# Edits to a Nanobody Against a Probable Archaeal NusA

The target is a probable transcription termination protein NusA from unclassified Halobacteriales, possibly one domain of it. All structures and outcomes here are computed by a structure prediction model; no assay has measured binding.

The target site combines a greasy surface with a charged rim. Phe109, Ile113 and Ile120 lie in helices, while Val99, Ile136 and Leu138 lie in strands. Around them are acidic residues, including Glu95, Asp97, Glu125, Asp128, Asp134 and Glu137, and the basic residues Arg94 and Arg115.

The binder is a nanobody, a single antibody domain that reaches its target mainly through three loops, CDR1 to CDR3. Both chains are numbered sequentially. Each trial is compared with the parent sequence, the best design so far.

Target sequence: MIRLSDEARQLIGFIETESGATVRDCLVGDERVVFVVAPGEMADAIGPQGKTVARIEERVNKRVELVEDADDPDIFVANALRPAAVYDVTVRDREGDTVAYAEVNTADFGAAIGRDGQNIQTATELADRHFDIDGIELAPEPESLLDAVTEARASRSSPRARSCANSLGGRSSP

Starting binder sequence: QVQLQESGGGLVQAGGSLRLSCAASGNSFSTYNYGWYRQAPGKEREFVAAILPGGNTNYADSVKGRFTISRDNAKNTVYLQMNSLKPEDTAVYYCASLFTKYWGQGTQVTVSS

Predicted starting complex, target first:
């Protein structure tokens, strides 16, 4: 059961009124406020050109961050670790702890942790509040999806040496 | 399930060095992340450094190039080597695991000018 402070309840009411989005949780920190927004409603909560978020930031005099809610704990943890690119999440019980293992590009470990650890601290608090997850581990993504595909082909076919393949690098825009 | 015990804090002159240690028990050491956080009087606790199970490290900007986190799996111990210490590094330093799940009691570091 998620308990909300009076301040968190008031802020949820304000953003819901301003945006029409459904907000399921709110963490109020010293330097920022984090809202958990119902799935599919992030655009409503952000508003045109970010105007709704900007209005909330003005009211609270703090940065506002949004996390998209999800019914699947793996998806929820990945959402909470944005802007880090999360490739997979596996939740396991280990030695009395429920731990989410998030595979993240090593270049994004800094983003997953965030300035002064605030991103990973927030993600951990949300994962605990929403799914009783005790902690998050960061692991490197698989070295290359293309390398993985190349290895699968080699194991399925001829004994020829595995060819080098292009890495899954760089994002390209359409 | 994890118990953490810091040691190695103390009083040091600006420009000096200290090495903090964090002994971990109660779980498989090699499979967990560990980190150091610090809290100066009247401030919130802040991230200093983390080391992941695979050995990757991450540092707060304020300590990059001066502090080094390391781990010794044979001794179940995490270290923070602090060089070129400044008065603004004065704080209680906490060892943590699973980022913010498990905490030690803290060790005081005081850097005098």
């Amino acid at each position: 059961m998620i308990r909300l402070s009076d301040e968190a309840r008031q802020l949820i009411g304000f953003i819901e009124t301003e945006s029409g989005a459904t907000v399921r949780d709110c963490l109020v920190g010293d330097e920022r406020v984090v809202f958990v927004v119902a799935p599919g409603e992030m655009a409503d909560a952000i508003g045109p050109q970010g105007k709704t978020v900007a209005r909330i930031e003005e009211r609270v005099n703090k940065r506002v961050e949004l996390v998209e809610d999800a019914d699947d704990p793996d998806i929820f943890v990945a959402n909470a670790l944005r802007p880090a690119a999360v490739y997979d999440v596996t939740v396991r019980d280990r030695e009395g702890d429920t731990v989410a293992y998030a595979e993240v590009n090593t270049a994004d470990f800094g983003a997953a942790i965030g300035r002064d650890g605030q991103n990973i601290q927030t993600a951990t608090e949300l994962a605990d509040r929403h799914f009783d997850i005790d902690g998050i581990e960061l692991a490197p993504e698989p070295e290359s999806l293309l390398d993985a595909v190349t290895e699968a082909r080699a194991s399925r076919s001829s004994p020829r040496a595995r060819s080098c393949a292009n890495s899954l690098g760089g994002r390209s825009s359409p | 399930q994890v118990q953490l015990q810091e040691s190695g804090g103390g009083l040091v002159q600006a420009g000096g060095s200290l090495r903090l240690s964090c002994a971990a028990s109660g779980n498989s050491f090699s499979t967990y992340n560990y980190g150091w956080y610090r809290q100066a009087p009247g401030k919130e606790r802040e991230f200093v450094a983390a080391i992941l199970p695979g050995g990757n490290t991450n540092y707060a900007d304020s300590v990059k190039g001066r502090f080094t986190i390391s781990r010794d799996n044979a001794k179940n111990t995490v270290y923070l080597q602090m060089n070129s210490l400044k008065p603004e590094d004065t704080a209680v330093y906490y060892c943590a695991s699973l980022f913010t799940k498990y905490w030690g009691q803290g060790t005081q570091v005081t850097v005098s000018s």

## 1. Trial 1: Thr31 to Asn, Pro53 to Val

Thr31 to Asn in CDR1 and Pro53 to Val in CDR2 are made together. The pair ranks worse, so the parent sequence stays. Thr31 rests against target Arg94; Asn31 has only a marginal contact with Glu137, and Val53 has no steady one. Binder Lys101 gains a salt bridge with Asp128, but Tyr32 loses its hydrogen bond to Asp97. The trial cannot say which edit costs more.

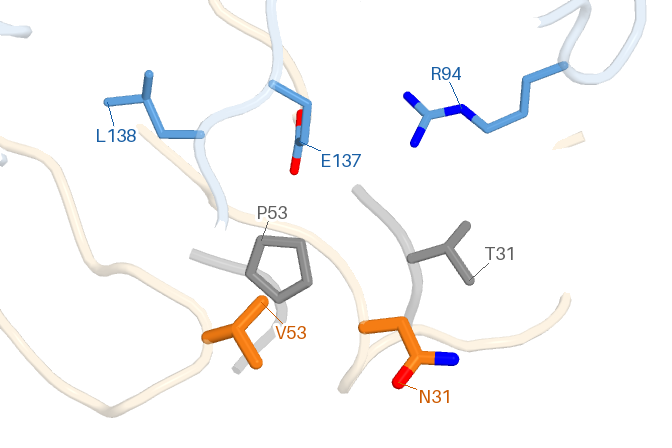
Close-up of Thr31 to Asn and Pro53 to Val with target Arg94, Glu137 and Leu138; the old side chains are gray, the new ones orange and the target's residues blue. Each close-up shows one of several predicted models, with close polar atoms joined by dashes; the text goes by what most predictions agree on, which may be fewer bonds.

## 2. Trial 2: Thr31 to Ser, Asn33 to Asp

Two CDR1 edits, Thr31 to Ser and Asn33 to Asp, are combined. They come out far behind in the prediction, and the parent sequence is kept. The parent's Asn33 side chain hydrogen-bonds to Glu137 and to the backbone of Ile136, while its own backbone also bonds to Glu137. The model cannot place the variant reliably, so its new contacts are unknown. A negative Asp beside Glu137 would probably be repelled, though Ser31 may contribute too.

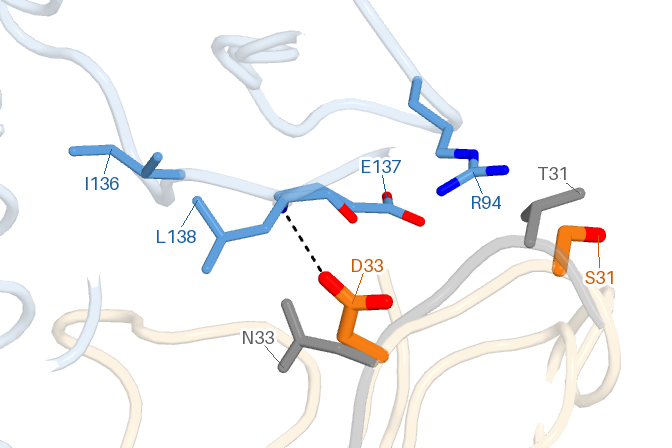
Close-up of Asn33 to Asp and Thr31 to Ser with target Arg94, Ile136, Glu137 and Leu138.

## 3. Trial 3: Leu52 to Val

Leu52 to Val shortens a nonpolar side chain in CDR2. The predicted effect is negative, and the edit is not carried forward. Leu52 packs against target Phe109 and Leu138; Val52 keeps Phe109 but loses Leu138. The likely reason is size: the smaller side chain fills less of this greasy surface.

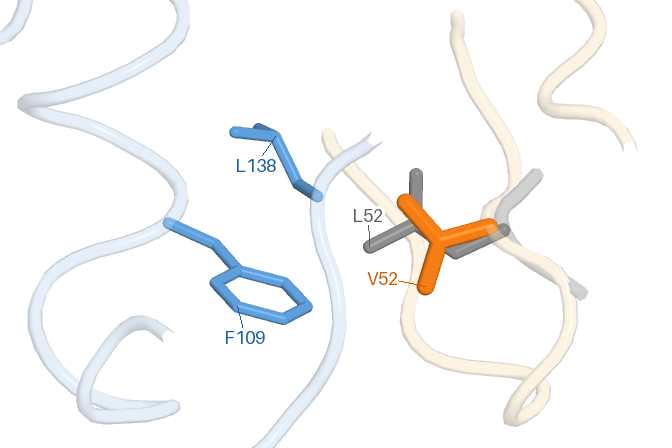
Close-up of Leu52 to Val with target Phe109 and Leu138.

## 4. Trial 4: Leu98 to Gly, Phe99 to Leu

In CDR3, Leu98 to Gly and Phe99 to Leu are tested as a pair. Together they are predicted to destabilize the complex strongly, leaving the parent sequence unchanged. Leu98 lies against Asp97, Val99, Gly135 and Glu137, and Phe99 against Ile113, Ile120, Ile136 and Leu138. No dependable pose emerges for the variant. Both edits remove nonpolar bulk, which plausibly explains the drop, but their shares cannot be separated.

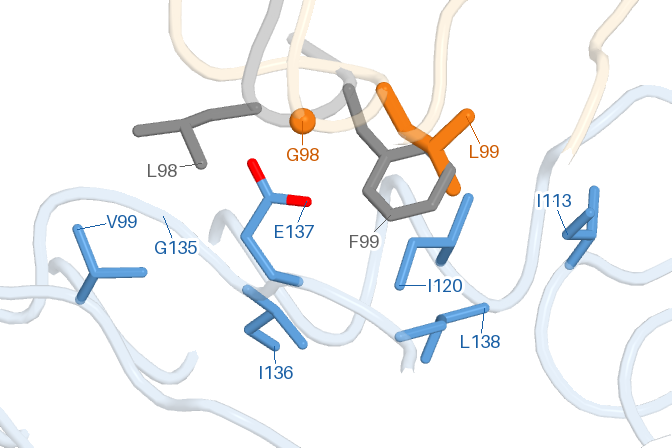
Close-up of Phe99 to Leu and Leu98 to Gly with target Val99, Ile113, Ile120, Gly135, Ile136, Glu137 and Leu138.

## 5. Trial 5: Tyr32 to Phe

Tyr32 to Phe removes a hydroxyl group from CDR1. The computed outcome is essentially unchanged, so the edit is not adopted. Tyr32 hydrogen-bonds to target Asp97; Phe32 cannot, and lies against Arg94 instead. Elsewhere, binder Lys101 gains a salt bridge with Asp128, while Ser28 loses its backbone hydrogen bond to Glu95. These gains and losses may roughly cancel.

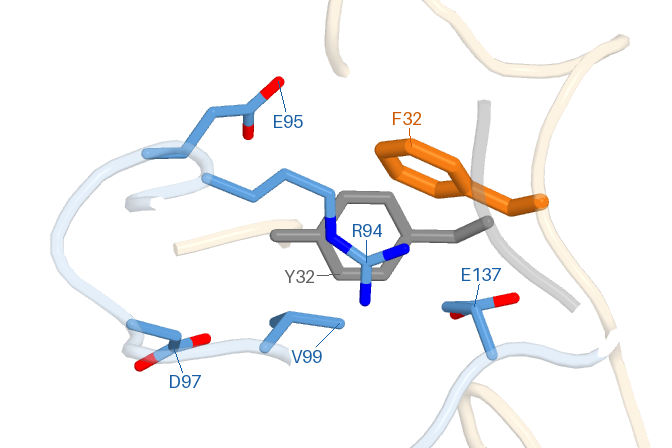
Close-up of Tyr32 to Phe with target Arg94, Glu95, Asp97, Val99 and Glu137.

## 6. Trial 6: Asn33 to Lys

Asn33 to Lys puts a long, positive side chain in CDR1. It ranks far worse, and the parent sequence stands. Asn33 is the residue bonded to Glu137 and to the backbone of Ile136, and the model finds no reliable pose once it is replaced. Opposite charge near Glu137 evidently does not compensate in the prediction; the greater length of Lys may be what fits poorly.

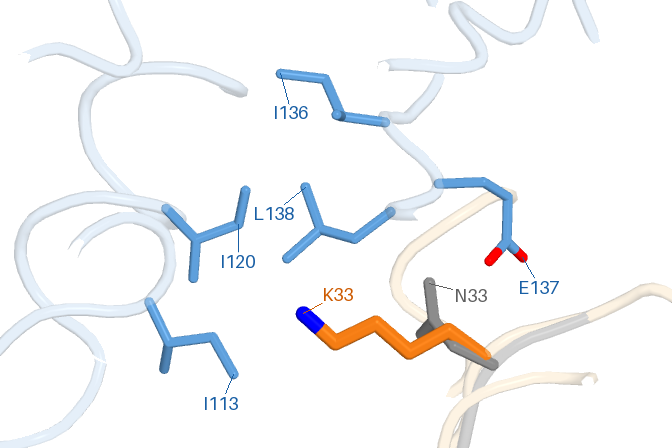
Close-up of Asn33 to Lys, laid onto the earlier design's pose, with target Ile113, Ile120, Ile136, Glu137 and Leu138.

## 7. Trial 7: Leu52 to Ile, Leu98 to Lys

Leu52 to Ile in CDR2 is joined with Leu98 to Lys in CDR3. The combination is computed to be highly unfavorable, and neither edit is kept. In the parent sequence, Leu52 covers Phe109 and Leu138, while Leu98 touches Asp97, Val99, Gly135 and Glu137. The variant's pose is unreliable. Placing a charge where Leu98 meets Val99 is a plausible cost, but Ile52 has not been tested separately.

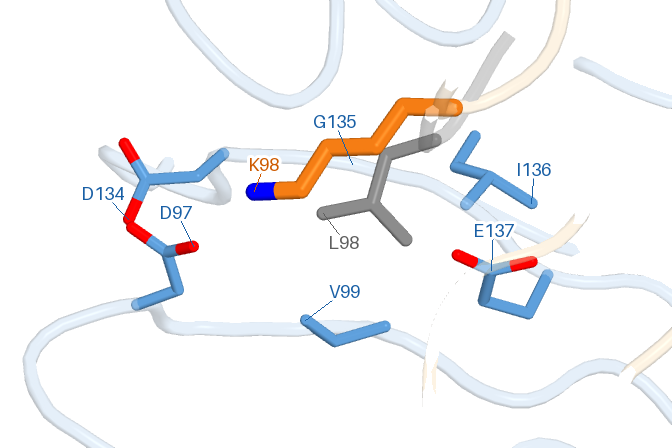
Close-up of Leu98 to Lys with target Asp97, Val99, Asp134, Gly135, Ile136 and Glu137.

## 8. Trial 8: Thr31 to Val, Asn58 to His

Thr31 to Val in CDR1 accompanies Asn58 to His in CDR2. The pair comes out behind in the prediction, so the parent sequence remains. Val31 loses the contact with Arg94. His58 keeps Ile113 and adds Phe109, yet Tyr32 loses its hydrogen bond to Asp97 and Leu98 its contact with Val99. Those losses may outweigh the ring's added contact, though the two edits are not separated.

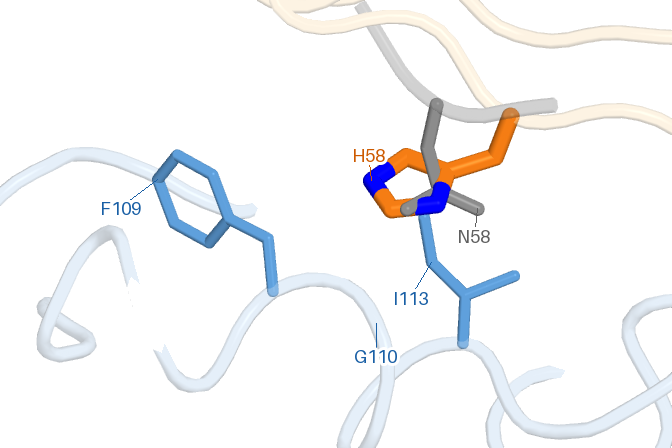
Close-up of Asn58 to His with target Phe109, Gly110 and Ile113.

## 9. Trial 9: Asn33 to Lys, Leu98 to Ile

Asn33 to Lys in CDR1 is paired with Leu98 to Ile in CDR3. The result ranks far worse, and the parent sequence is retained. No trustworthy pose shows what replaces the Asn33 bonds to Glu137 and Ile136. Because Lys33 alone has a similarly large penalty in trial 6, it is probably enough to account for this one. The effect of Ile98 stays hidden.

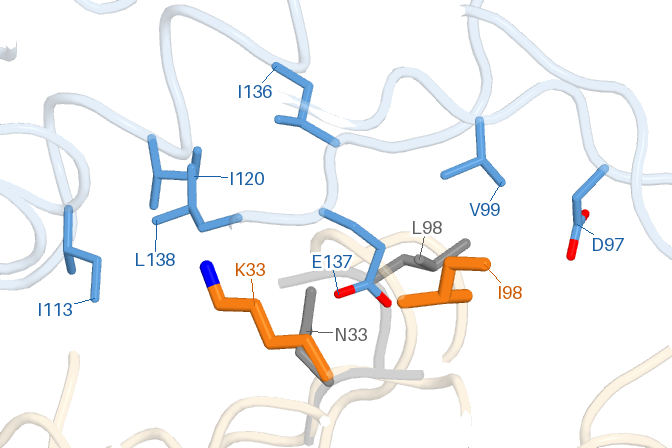
Close-up of Leu98 to Ile and Asn33 to Lys, laid onto the earlier design's pose, with target Asp97, Val99, Ile113, Ile120, Ile136, Glu137 and Leu138.

## 10. Trial 10: Asn33 to Arg

Asn33 to Arg tries the other long, positive side chain at this CDR1 position. A large negative effect is predicted, and the edit is dropped. As with Lys33, the variant has no dependable pose, and the parent's bonds to Glu137 and Ile136 cannot be assumed to survive. Again, excess size is a plausible cause.

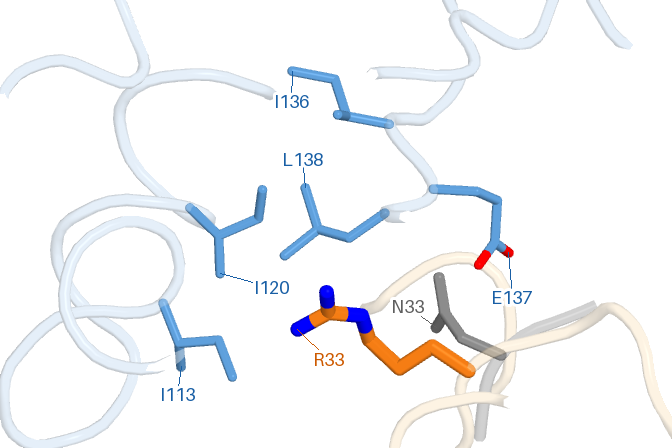
Close-up of Asn33 to Arg with target Ile113, Ile120, Ile136, Glu137 and Leu138.

## 11. Trial 11: Leu98 to Asn

Leu98 to Asn swaps a nonpolar CDR3 side chain for a polar one. It is predicted to destabilize the complex severely, so Leu98 stays. That residue packs against Asp97, Val99, Gly135 and Glu137, and the model does not settle on a pose without it. As a single edit, this one isolates the position: polarity here is probably costly.

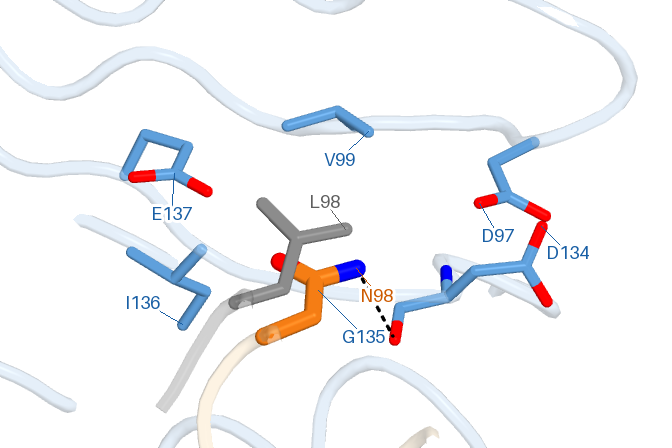
Close-up of Leu98 to Asn with target Asp97, Val99, Asp134, Gly135, Ile136 and Glu137.

## 12. Trial 12: Leu98 to Ile, Tyr102 to Arg

Two CDR3 edits, Leu98 to Ile and Tyr102 to Arg, are made together. The pair comes out ahead in the prediction and becomes the new parent sequence. Ile98 gives up Leu98's contacts, keeping only a slight one with Ile136. Arg102 replaces Tyr102's hydrogen bond to Asp97 with a salt bridge. Asn33 also gains a side-chain bond to the backbone of Leu138. The opposite charges of Arg102 and Asp97 are a likely source of the gain, although neither edit is tested alone.

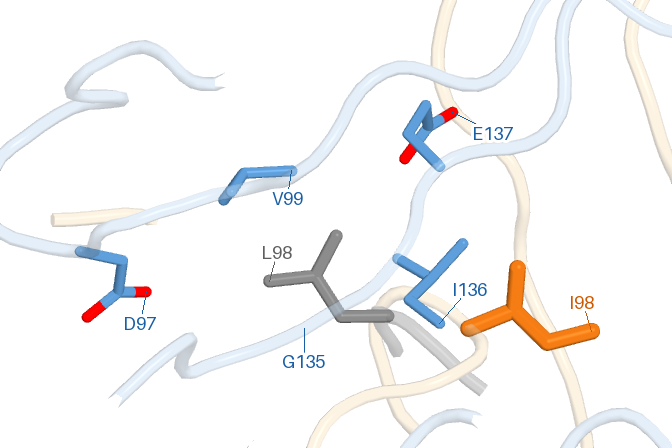
Close-up of Leu98 to Ile with target Asp97, Val99, Gly135, Ile136 and Glu137.

## 13. Trial 13: Asn33 to Asp

Asn33 to Asp is now made alone, on the new parent sequence. It ranks far worse and is not carried forward. Asn33 here bonds to Glu137 and to the backbone of Leu138, and also packs on both residues. The model cannot place the Asp33 variant with confidence. Repulsion between Asp33 and Glu137, both negative, is the simplest explanation.

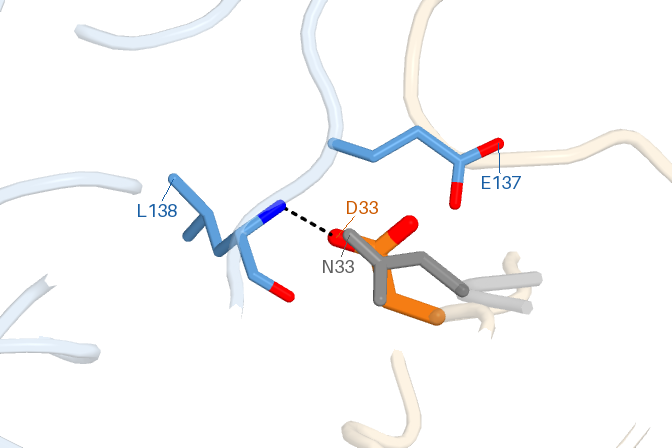
Close-up of Asn33 to Asp with target Glu137 and Leu138.

## 14. Trial 14: Phe99 to Met

Phe99 to Met replaces an aromatic CDR3 side chain with a flexible, nonpolar one. The edit falls far behind in the prediction, and Phe99 stays. Phe99 packs among Ile113, Ile120, Ile136 and Leu138, and its backbone bonds to Thr124 and Ile136. Met99 touches only Val99, while Leu52 also loses Leu138. Nonpolar character alone seems insufficient; the broad, rigid ring probably matters.

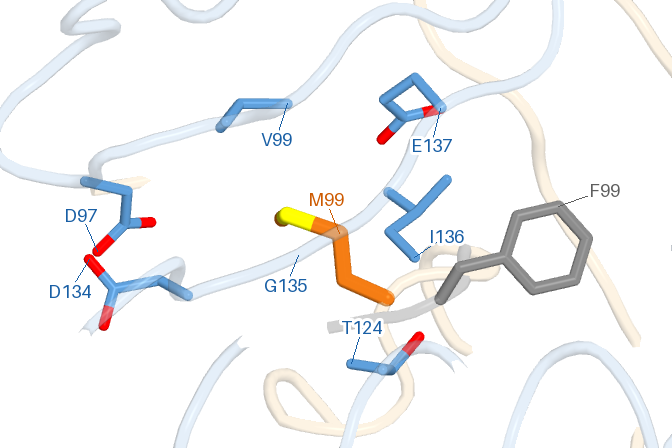
Close-up of Phe99 to Met with target Val99, Thr124, Gly135 and Ile136 among the residues drawn.

## 15. Trial 15: Asn58 to Ile

Asn58 to Ile puts a nonpolar side chain in CDR2. It is computed to be strongly unfavorable, leaving the parent sequence as it was. Ile58 still packs on Ile113, just as Asn58 does, so the direct contact does not explain the result. Around it, Leu52 loses Leu138, Asn56 loses Phe109, and Thr100 loses its hydrogen bond to the backbone of Asp134. The damage may therefore be indirect.

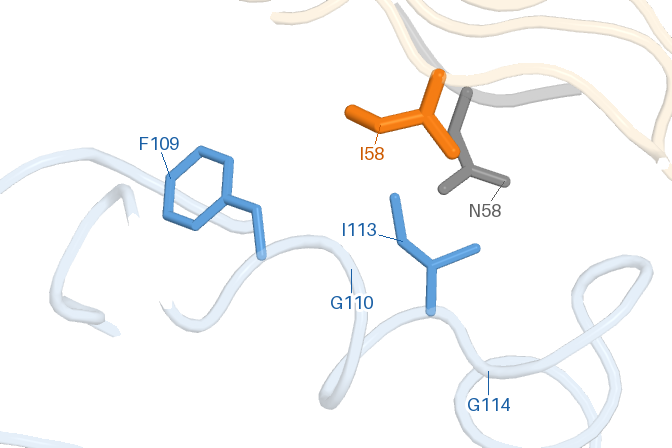
Close-up of Asn58 to Ile with target Phe109, Gly110, Ile113 and Gly114.

## 16. Trial 16: Asn33 to Asp, Thr100 to Phe

Asn33 to Asp in CDR1 is combined with Thr100 to Phe in CDR3. The predicted effect is negative and large, and both edits are discarded. The parent's Asn33 bonds to Glu137 and Leu138, and its Thr100 side chain bonds to the backbone of Asp134; Phe100 has no side-chain group to make that bond. The variant's pose is uncertain. Asp33 alone does comparably badly in trial 13, so Phe100's own effect is unresolved.

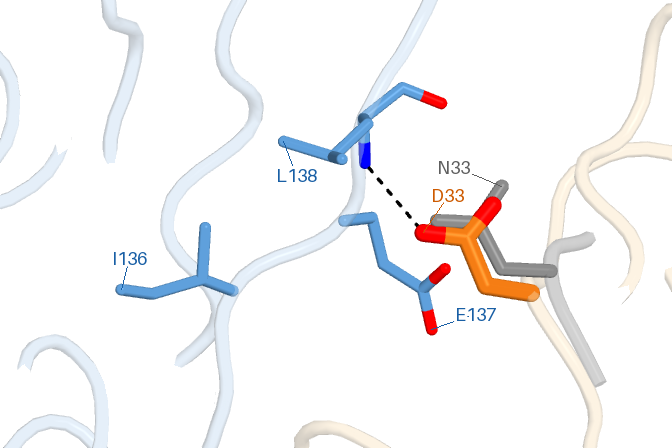
Close-up of Asn33 to Asp with target Ile136, Glu137 and Leu138.

## 17. Trial 17: Asn56 to Asp, Ser97 to Lys

Asn56 to Asp in CDR2 and Ser97 to Lys in CDR3 are introduced together. They rank worse, so the parent sequence holds. Asp56 still packs on Phe109. Lys97 trades Ser97's hydrogen bond to Arg94 for a salt bridge with Glu95, and Tyr32 gains hydrogen bonds to both target residues. These contacts do not explain the decline; like charge between Lys97 and nearby Arg94 may contribute.

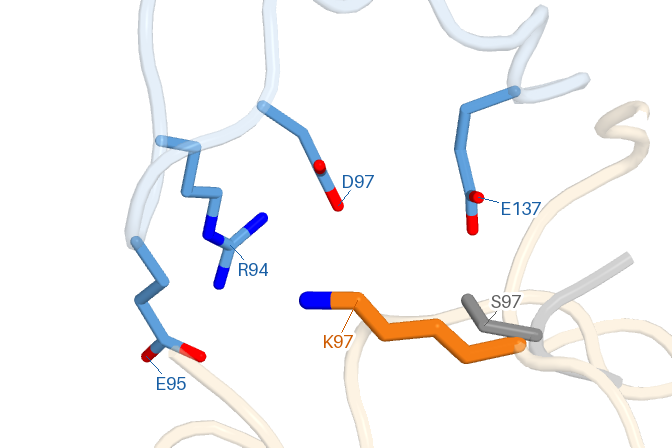
Close-up of Ser97 to Lys with target Arg94, Glu95, Asp97 and Glu137.

## 18. Trial 18: Ile98 to Met

Ile98 to Met changes one nonpolar CDR3 side chain for a longer, more flexible one. It is predicted to stabilize the complex and is carried forward. Where Ile98 only grazes Ile136, Met98 packs against Arg94, Asp97, Val99, Asp134 and Gly135. Phe99 loses a backbone hydrogen bond to Thr124, but Met98's longer reach probably more than repays it.

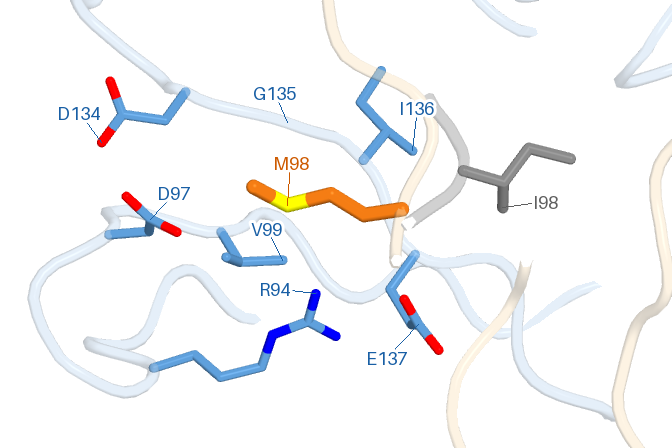
Close-up of Ile98 to Met with target Arg94, Asp97, Val99, Asp134 and Gly135 among the residues drawn.

## The best design and what the target wants

The best design overall carries Met98 and Arg102 in place of the starting Leu98 and Tyr102. It ranks far better than the start, with a confidently modelled interface.

Final binder sequence: QVQLQESGGGLVQAGGSLRLSCAASGNSFSTYNYGWYRQAPGKEREFVAAILPGGNTNYADSVKGRFTISRDNAKNTVYLQMNSLKPEDTAVYYCASMFTKRWGQGTQVTVSS

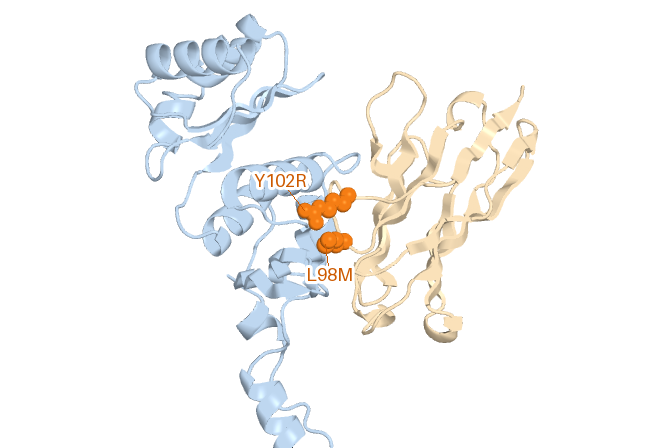
The whole final complex, with the target pale blue, the binder pale orange and the side chains that differ from the start shown as orange spheres.

The predictions favor a nonpolar core ringed by matched polar and charged contacts. At position 99, they favor Phe against Ile113, Ile120, Ile136 and Leu138; Met is much worse alone, and Leu fails alongside Gly98. At 52, Leu is preferred to the shorter Val, while Ile is tested only in a failing pair. Position 98 needs a nonpolar side chain: Asn fails alone, Gly and Lys fail in pairs, and Met improves on Ile. Met and Leu are never compared directly.

Asn33 calls for a compact, neutral, polar side chain beside Glu137 and Leu138. Asp, Lys and Arg each fail there as single edits, so neither charge is a safe substitute. Asn58 is also best kept: Ile is much worse, and His ranks worse in a pair.

At the acidic rim, positive side chains look useful where they meet acids. Arg102 pairs with Asp97 and Asp134 in the final model, and Lys101 with Glu125, though Arg102's benefit is inferred from a paired edit. Charge is not helpful everywhere, as Lys97 appears in a pair that ranks worse. Tyr32 tolerates Phe with little predicted change. Edits at Thr31, Pro53, Asn56 and Thr100 occur only in combinations, so the advice there is simply caution.